# Nanobody mutations at a helical site on an Actinomycetes nucleoid-associated protein

The target, a nucleoid-associated protein from Actinomycetes (possibly one domain of it): MTDPYAVPDMDELLAQVRKQTEEVQRIQRTVEAMEIKAHSRQNEVTVTLRGDGRFTSIDIDPRAIREYDARNLSEIVLEAVNAGLQKLAEASSAKFAPVIAAAKDV

The starting nanobody (VHH): QLQLVETGGGLVKPGGSLRLSCVVSGFSISYHVMAWVRQAPGKELEWVSSIVVFNGFAYYEDSVKGRFTISTDNAKNTLYLQMSSLKPEDTAVYYCARLNVATGKYDMWGQGTQVTVSS

Here is the predicted structure of the unmutated complex.
């Protein structure tokens, strides 16, 4: 049993750093593997993005192309994109939330 | 040598601003959850803010939301706390710390930097 106030030697500290790095990287890979779908308010546009923030598709209902001019359709696309970014932020935050919640009780 | 070193504390009037820095040696902050924790005179340690450095997501204690911003410069291996709209209640020693995500406890600490908000 070690003295609770003793400073660990350098080799022990480096091993702790490596273990900690691996744990955070594992959680981050879970985030990066996520797939997020989001929609404009009337489901005219659906976007898909990965947990790393890369958009992989934008699907536009053909009826929306007929109903809206380019300016209005562009605003609807932006709505879907922003919804996707918001969902990604929330889902990513949720992956780390249990660790952050535990850490609030210093 | 593994080390967390806080700087940037000082005396400031209410409503003022300070930026704290924490220079990290011996490991890359990029793969860690880093935090600021403070201790006011005669009080217990209080969590202030955390950042998941990989993705930049930041978390704040309710009393500092909108006034404090945690950030990093990964090229300099440095953690920051931008404090604005400072209040006398923010007077404390501010510590930089690393969260051990497996245990939920802080396993590395700096020496702290004093912030005093006073007329």
């Amino acid at each position: 049993m070690t003295d609770p106030y003793a400073v660990p030697d350098m080799d022990e500290l480096l091993a702790q750093v490596r273990k900690q790095t691996e744990e955070v990287q594992r959680i981050q890979r879970t985030v990066e593997a996520m797939e997020i779908k989001a929609h404009s308010r009337q489901n005219e546009v659906t976007v898909t993005l990965r947990g790393d923030g890369r958009f992989t598709s934008i699907d536009i209902d053909p009826r929306a192309i007929r109903e809206y001019d380019a300016r209005n359709l562009s605003e609807i696309v932006l709505e879907a994109v922003n919804a996707g970014l918001q969902k990604l932020a929330e889902a990513s935050s949720a992956k780390f939330a249990p660790v952050i919640a535990a850490a609030k009780d210093v | 040598q593994l080390q967390l070193v806080e700087t940037g504390g000082g005396l400031v009037k209410p409503g003022g601003s300070l930026r704290l820095s924490c220079v990290v040696s011996g490991f890359s902050i990029s793969y860690h959850v880093m935090a600021w924790v403070r201790q006011a005179p005669g009080k217990e340690l209080e969590w202030v803010s955390s950042i998941v450095v990989f993705n930049g997501f930041a978390y704040y204690e309710d009393s500092v939301k909108g006034r404090f911003t945690i950030s990093t410069d990964n090229a300099k291996n440095t953690l920051y706390l931008q404090m604005s709209s400072l209040k006398p209640e923010d007077t404390a020693v501010y510590y930089c710390a690393r969260l051990n995500v497996a245990t939920g406890k802080y396993d590395m600490w700096g020496q702290g930097t004093q912030v005093t908000v006073s007329s």

The site spans two helical stretches of the target. On the first, the binder's CDR1 lies against target Val17, Gln20, Thr21 and Gln25. On the second, CDR2 meets target Ser92, Ser93, Phe96 and Ile100. CDR3 bridges the two, while framework side chains gather around target Val106 in the loop beyond.

All structures and effects here come from computation, with no experiment behind them. Residues are numbered sequentially along each chain, not by an antibody scheme. Mutations are always in the binder, and each candidate is compared with its parent, the best design up to that point.

## Phe57→Asn

In the Phe57→Asn variant, predicted recognition of the target is intact. The CDR2 ring rests on target Ser92 and Ser93, which asparagine only grazes. An aromatic ring probably gains little from these small polar residues. The parent stays.

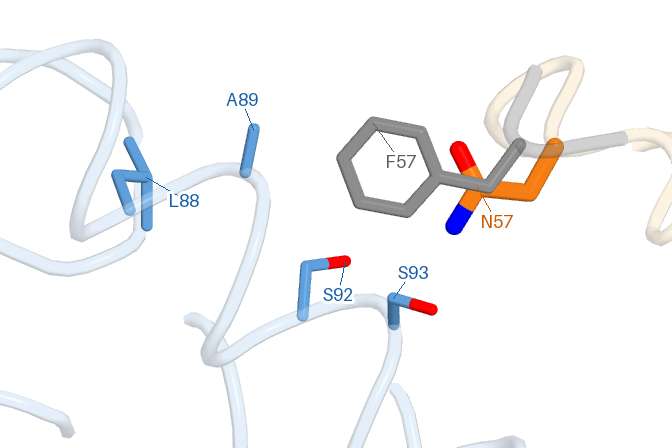
Phe57→Asn near target Ser92 and Ser93, with the old side chain gray, the new one orange and target residues blue. Dashes in these pictures mark polar contacts in a single prediction; some don't hold up in repeat predictions, and the text doesn't count them.

## Val33→Leu + Leu99→Ser

With Val33→Leu + Leu99→Ser, the binder's modelled hold is essentially unchanged. In CDR1, Leu33 reaches target Val99 and Ile100, where valine made little contact. In CDR3, Ser99 gives up leucine's packing against target Val99 and Ala103, along with a backbone hydrogen bond to target Gln20. Gain and loss may cancel, and neither mutation is kept.

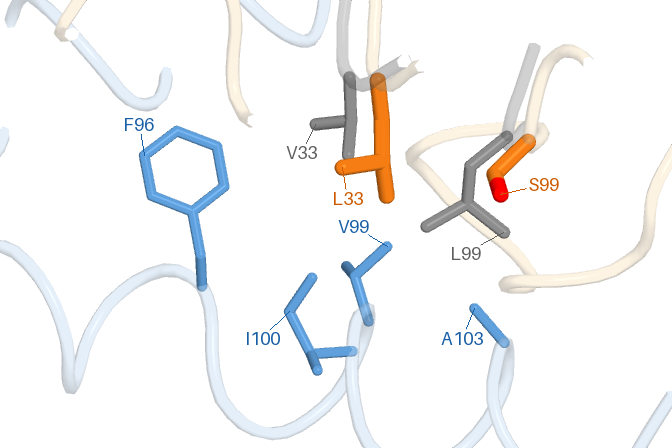
Val33→Leu + Leu99→Ser beside target Phe96, Val99, Ile100 and Ala103.

## Tyr31→Phe

Predicted affinity after Tyr31→Phe stands below the parent's. Tyr31 in CDR1 lies against target Thr21 and Gln25, and the variant cannot be placed reliably. Losing the hydroxyl leaves a wholly nonpolar ring, which may suit these polar neighbors poorly.

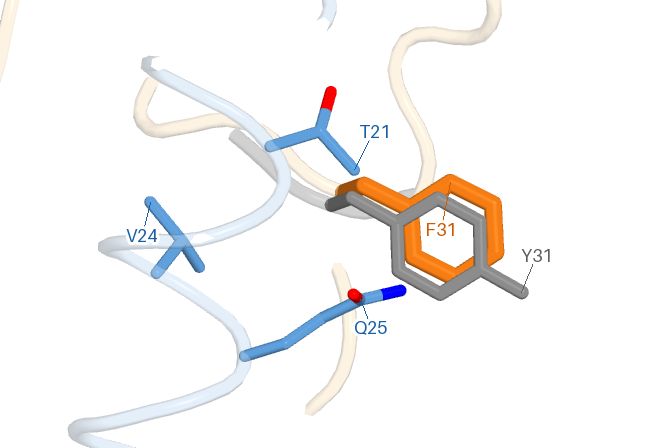
Tyr31→Phe with target Thr21, Val24 and Gln25.

## Phe57→Leu + Tyr59→Gly

Swap in Phe57→Leu + Tyr59→Gly and the nanobody is expected to bind much like the parent. Leu57 contacts target Ser93 and Phe96, while Gly59 loses tyrosine's hydrogen bonds to target Ser93 and its contact with target Ile100. New packing by binder Val33, Trp47 and Leu99 may compensate. The pair is not carried forward.

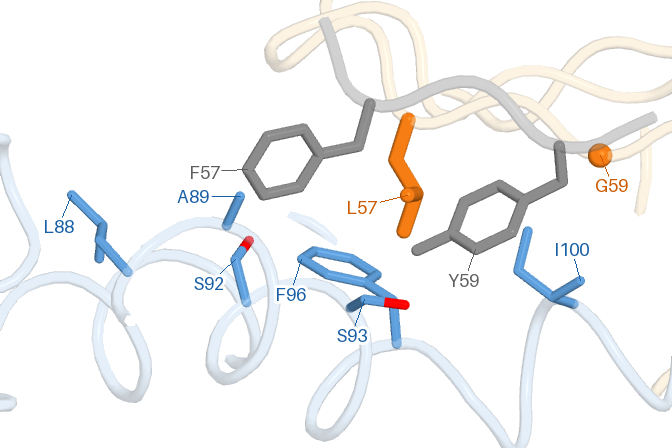
Phe57→Leu + Tyr59→Gly along target Ser92, Ser93, Phe96 and Ile100.

## Val33→Trp

In the Val33→Trp variant, computed recognition is poorer. Valine only brushes target Val24 and Ile100, and tryptophan yields no dependable binding geometry. Since leucine was tolerated alongside Ser99, there may be some room here, but too little for an indole.

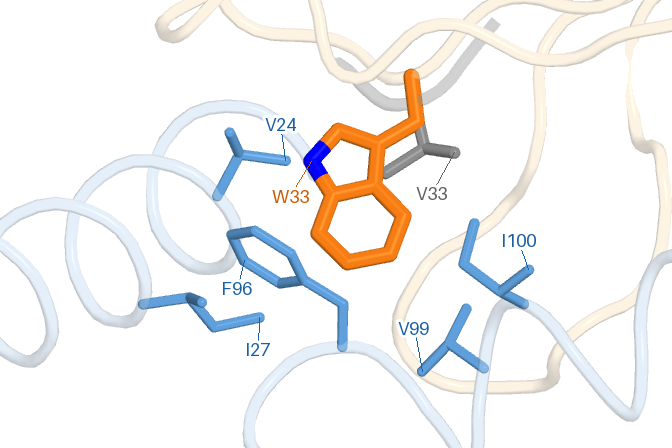
Val33→Trp among target Val24, Phe96, Val99 and Ile100.

## Val101→Asn

With Val101→Asn, the predicted hold on the target loosens. This CDR3 valine touches both helices, at target Glu23, Val24 and Val99. The variant's placement is uncertain, but burying an amide in that largely nonpolar spot would probably cost hydration with little in return.

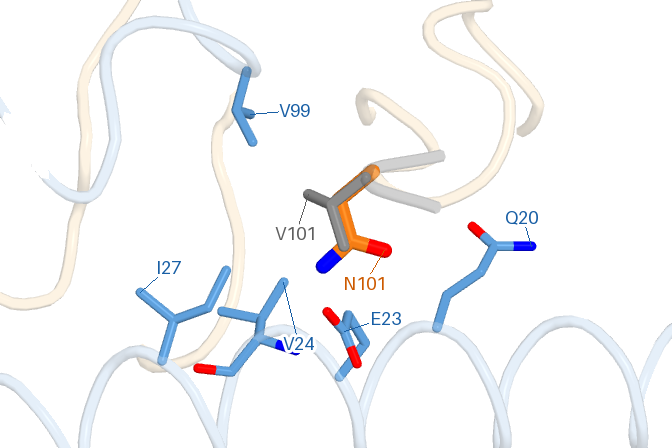
Val101→Asn near target Gln20, Glu23, Val24 and Val99.

## Gly104→Leu

Predicted affinity after Gly104→Leu stands far above the parent's. Glycine in CDR3 hardly reaches target Ala102 and Ala103, whereas leucine settles against target Val99 and Ala102. Binder Val33 and Trp47 also gain packing, although binder Leu99 loses its backbone hydrogen bond to target Gln20. Covering more of this hydrophobic helix face likely outweighs that loss, and the candidate becomes the parent.

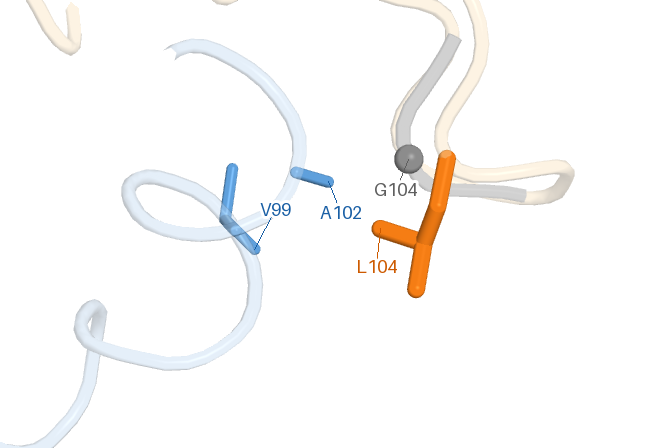
Gly104→Leu beside target Val99 and Ala102.

## Phe57→Ile

Swap in Phe57→Ile and the result is a weaker predicted binder. Isoleucine keeps contact with target Ser92 but loses target Ser93. That alone does not explain the drop, since asparagine was tolerated with less contact. The β-branched shape or the changed parent may matter.

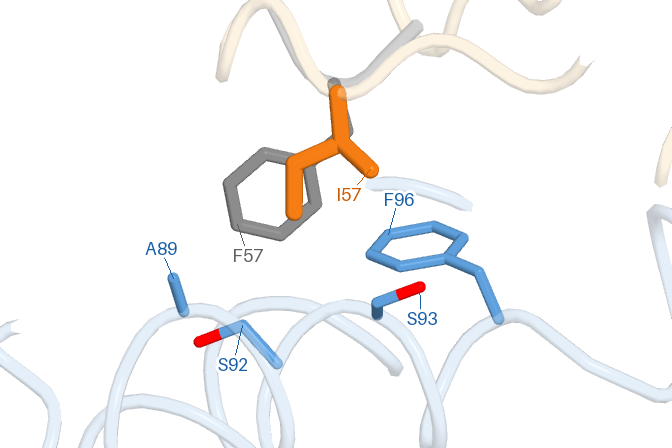
Phe57→Ile with target Ser92, Ser93 and Phe96.

## Ser50→Asp

In the Ser50→Asp variant, modelled recognition is far poorer. This CDR2 serine sits just within reach of target Ile100 and Ala103. No reliable complex emerges with aspartate, plausibly because it would bury a charge against side chains that cannot stabilize it.

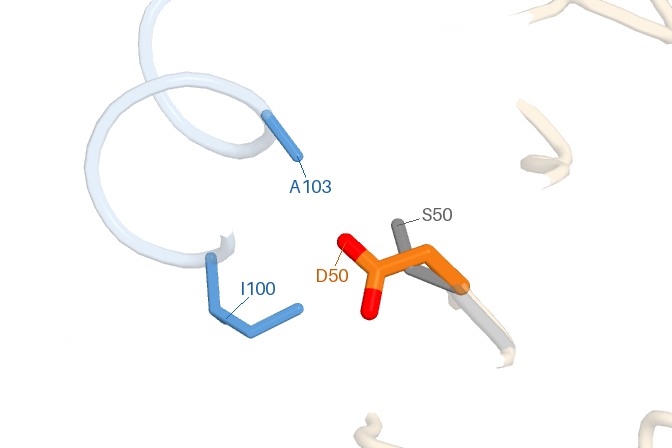
Ser50→Asp, laid onto the parent's pose, near target Ile100 and Ala103.

## Asn100→Thr

With Asn100→Thr, the computed hold loosens sharply. Asn100 in CDR3 rests against target Gln20, while the variant's contacts cannot be assigned with confidence. Threonine is also polar, so the position may depend on asparagine's particular shape or backbone preferences.

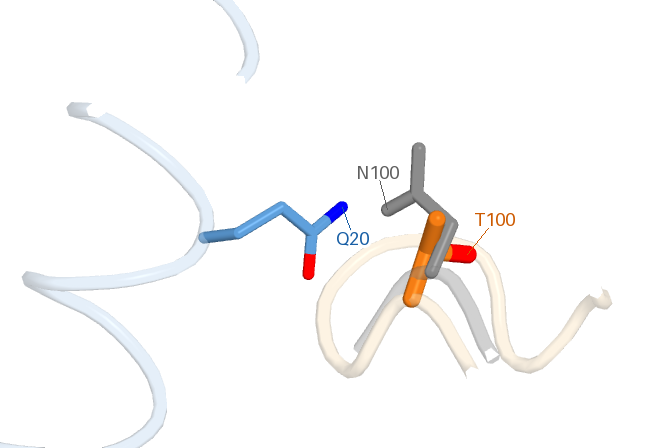
Asn100→Thr beside target Gln20.

## Asn100→Met

Expected affinity after Asn100→Met falls below the parent's. Methionine still contacts target Gln20, and binder Val101 gains packing and a backbone hydrogen bond there, but binder Asp107 loses its hydrogen bond to the same glutamine. Together with the threonine result, this suggests that asparagine helps organize the loop around it.

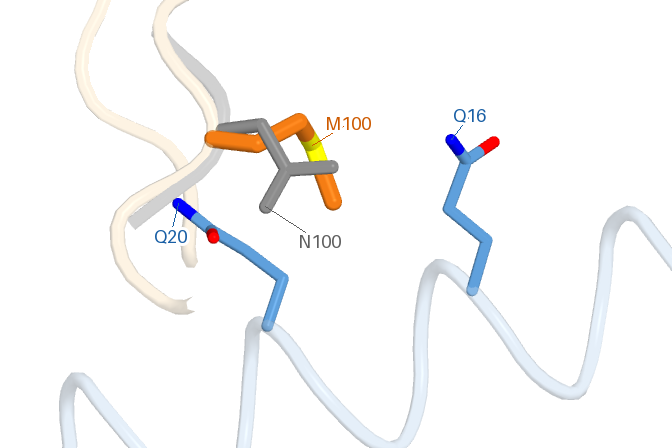
Asn100→Met with target Gln16 and Gln20.

## Tyr31→Phe + Leu104→Ile

Swap in Tyr31→Phe + Leu104→Ile and predicted binding ends up much weaker. In the parent, Tyr31 meets target Thr21 and Gln25, and Leu104 covers target Val99 and Ala102. The variant gives no trustworthy structure to compare. Phe31 was already unfavorable in an earlier parent, so isoleucine's share of the loss is unclear.

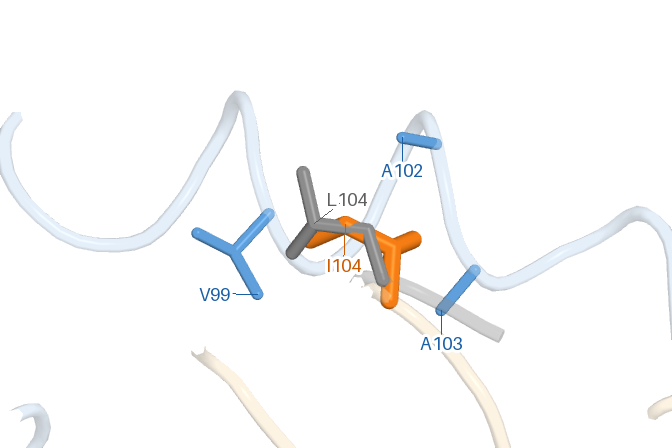
Leu104→Ile near target Val99, Ala102 and Ala103.

## Tyr106→Trp

In the Tyr106→Trp variant, predicted recognition is much poorer. This CDR3 tyrosine lies against target Ala103 and Val106 and hydrogen-bonds to the alanine's backbone. Tryptophan leaves the binding mode unresolved. Its larger ring, lacking the hydroxyl, probably cannot reproduce both the fit and the bond.

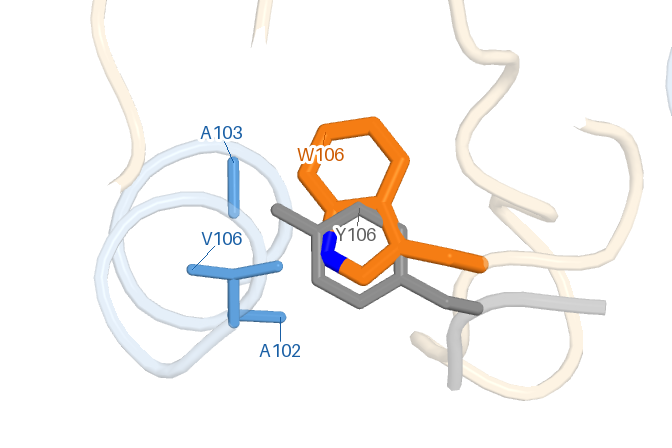
Tyr106→Trp beside target Ala102, Ala103 and Val106.

## Tyr31→Gly

With Tyr31→Gly, the modelled hold tightens. Tyrosine's packing against target Thr21 and Gln25 gives way to glancing contact with target Gln20, Thr21 and Val24, so the contacts do not explain the gain. Perhaps a ring is a burden on this polar surface, more so without its hydroxyl, and glycine lets CDR1 relax. Gly31 joins Leu104 in the parent.

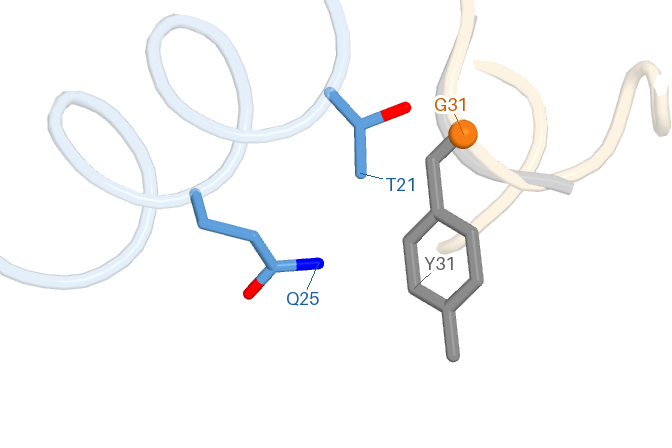
Tyr31→Gly with target Thr21 and Gln25.

## Ala102→Leu

Computed affinity after Ala102→Leu stands level with the parent's. This CDR3 alanine scarcely meets the target, whereas leucine lies along target Lys19, Gln20 and Glu23. However, binder Arg98 loses its hydrogen bond and packing with target Gln20, which may offset the added contact. The parent is retained.

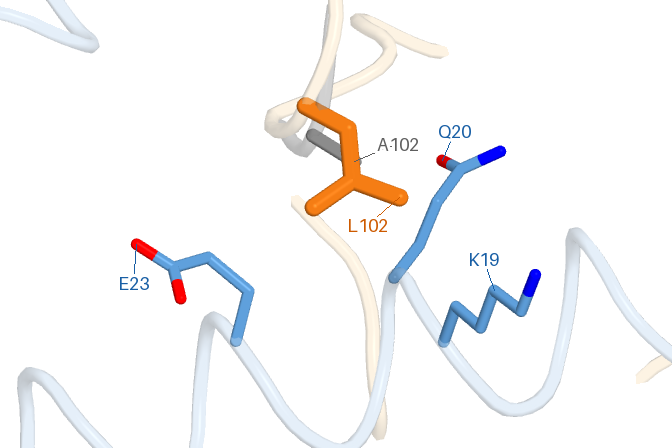
Ala102→Leu along target Lys19, Gln20 and Glu23.

## Phe54→Arg

Swap in Phe54→Arg and the nanobody is predicted to bind about as well as the parent. Contact from this CDR2 position moves from target Gln28 to target Gln25. Trading one glutamine for another appears to bring no advantage, and arginine is not kept.

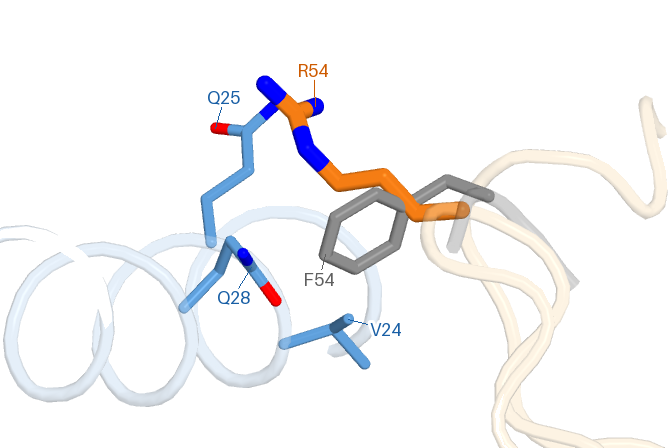
Phe54→Arg near target Val24, Gln25 and Gln28.

## Phe54→Ile + Ala102→Leu

In the Phe54→Ile + Ala102→Leu variant, predicted recognition is better. Ile54 engages target Val24, Gln25 and Gln28, where phenylalanine packed only against the last. Leu102 again covers target Lys19, Gln20 and Glu23, and binder Arg98 again lets go of target Gln20.

Because Leu102 alone was neutral in the same parent, Ile54 makes the difference, probably by fitting the helix surface more closely. Whether it needs Leu102 is untested. Both mutations are carried forward.

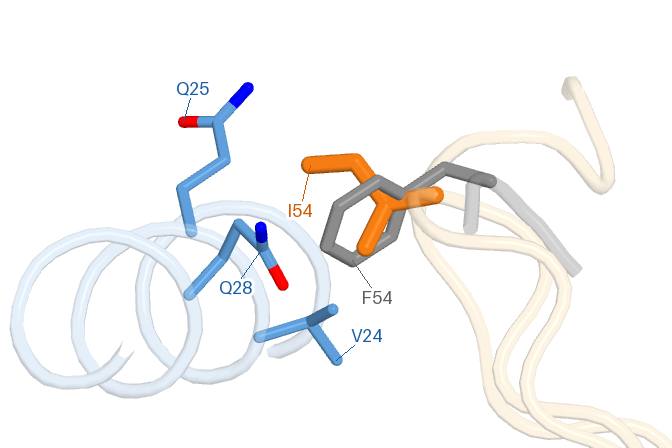
Phe54→Ile beside target Val24, Gln25 and Gln28.

## Val52→Tyr

With Val52→Tyr, the expected hold loosens. Valine in CDR2 touches target Phe96, and tyrosine extends that to target Val99 and Ile100, while binder Leu2 loses target Met10. Despite the wider local contact, the ring may crowd the interface or bury its hydroxyl without a partner.

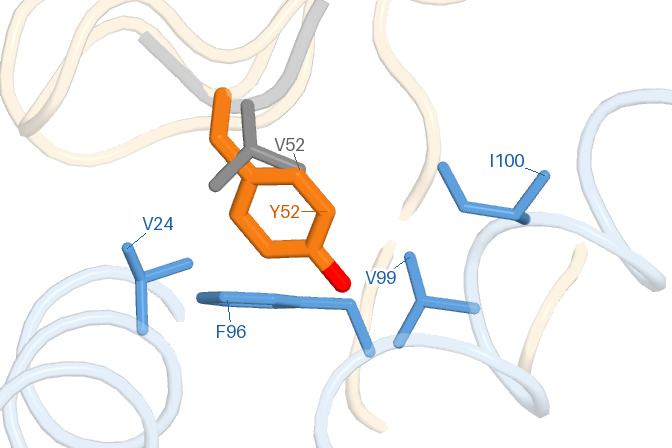
Val52→Tyr among target Val24, Phe96, Val99 and Ile100.

## Leu99→Phe

Predicted affinity after Leu99→Phe is on a par with the parent's. Either side chain covers target Val99, Ala102 and Ala103, but with phenylalanine, binder Val33 loses its packing against target Val99. The extra bulk seems to add nothing, so leucine stays.

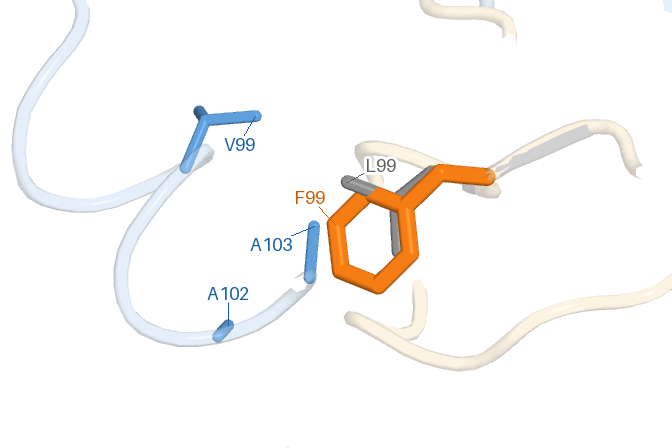
Leu99→Phe with target Val99, Ala102 and Ala103.

## Tyr31→Gly + Phe54→Ile + Ala102→Leu + Gly104→Leu

The best design of the series carries these four mutations. Its predicted binding is far better than that of the starting nanobody, and its interface is modelled with confidence.

Its sequence: QLQLVETGGGLVKPGGSLRLSCVVSGFSISGHVMAWVRQAPGKELEWVSSIVVINGFAYYEDSVKGRFTISTDNAKNTLYLQMSSLKPEDTAVYYCARLNVLTLKYDMWGQGTQVTVSS

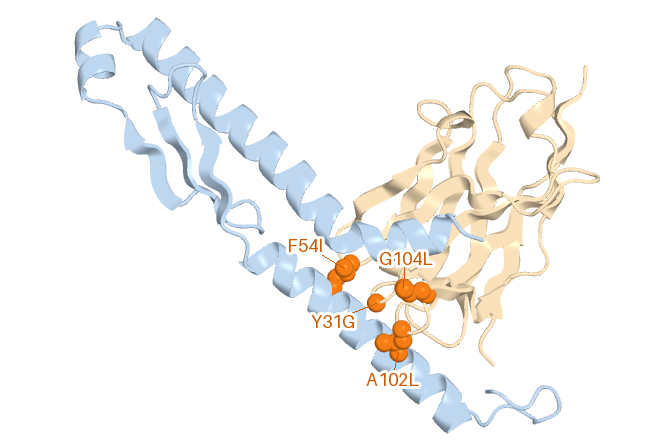
The whole final complex, with the target pale blue, the binder pale orange and side chains that differ from the start as orange spheres.

## What this target wants from a binder

The predictions favor hydrophobic cover over target Phe96, Val99, Ile100, Ala102 and Ala103. Leucine at binder position 104 gives the largest gain, alongside binder Val33, Val52 and Leu99. They also favor keeping binder Tyr106, which bonds to the target backbone and joins framework Val37, Leu45 and Trp109 around target Val106.

On the more polar helix, they favor binder Asn100 and the nonpolar Val101 beside target Gln20, with binder Asp107 supplying a hydrogen bond. Glycine is preferred at binder position 31, and isoleucine at 54, at least when paired with binder Leu102.

In the binder, the predictions argue against large aromatics at 33 and 52, aspartate at 50, phenylalanine at 31, isoleucine at 57, threonine or methionine at 100, asparagine at 101 and tryptophan at 106. Extra contact is a poor guide by itself: it appears to help when the side chain fits the space and matches the surface it covers.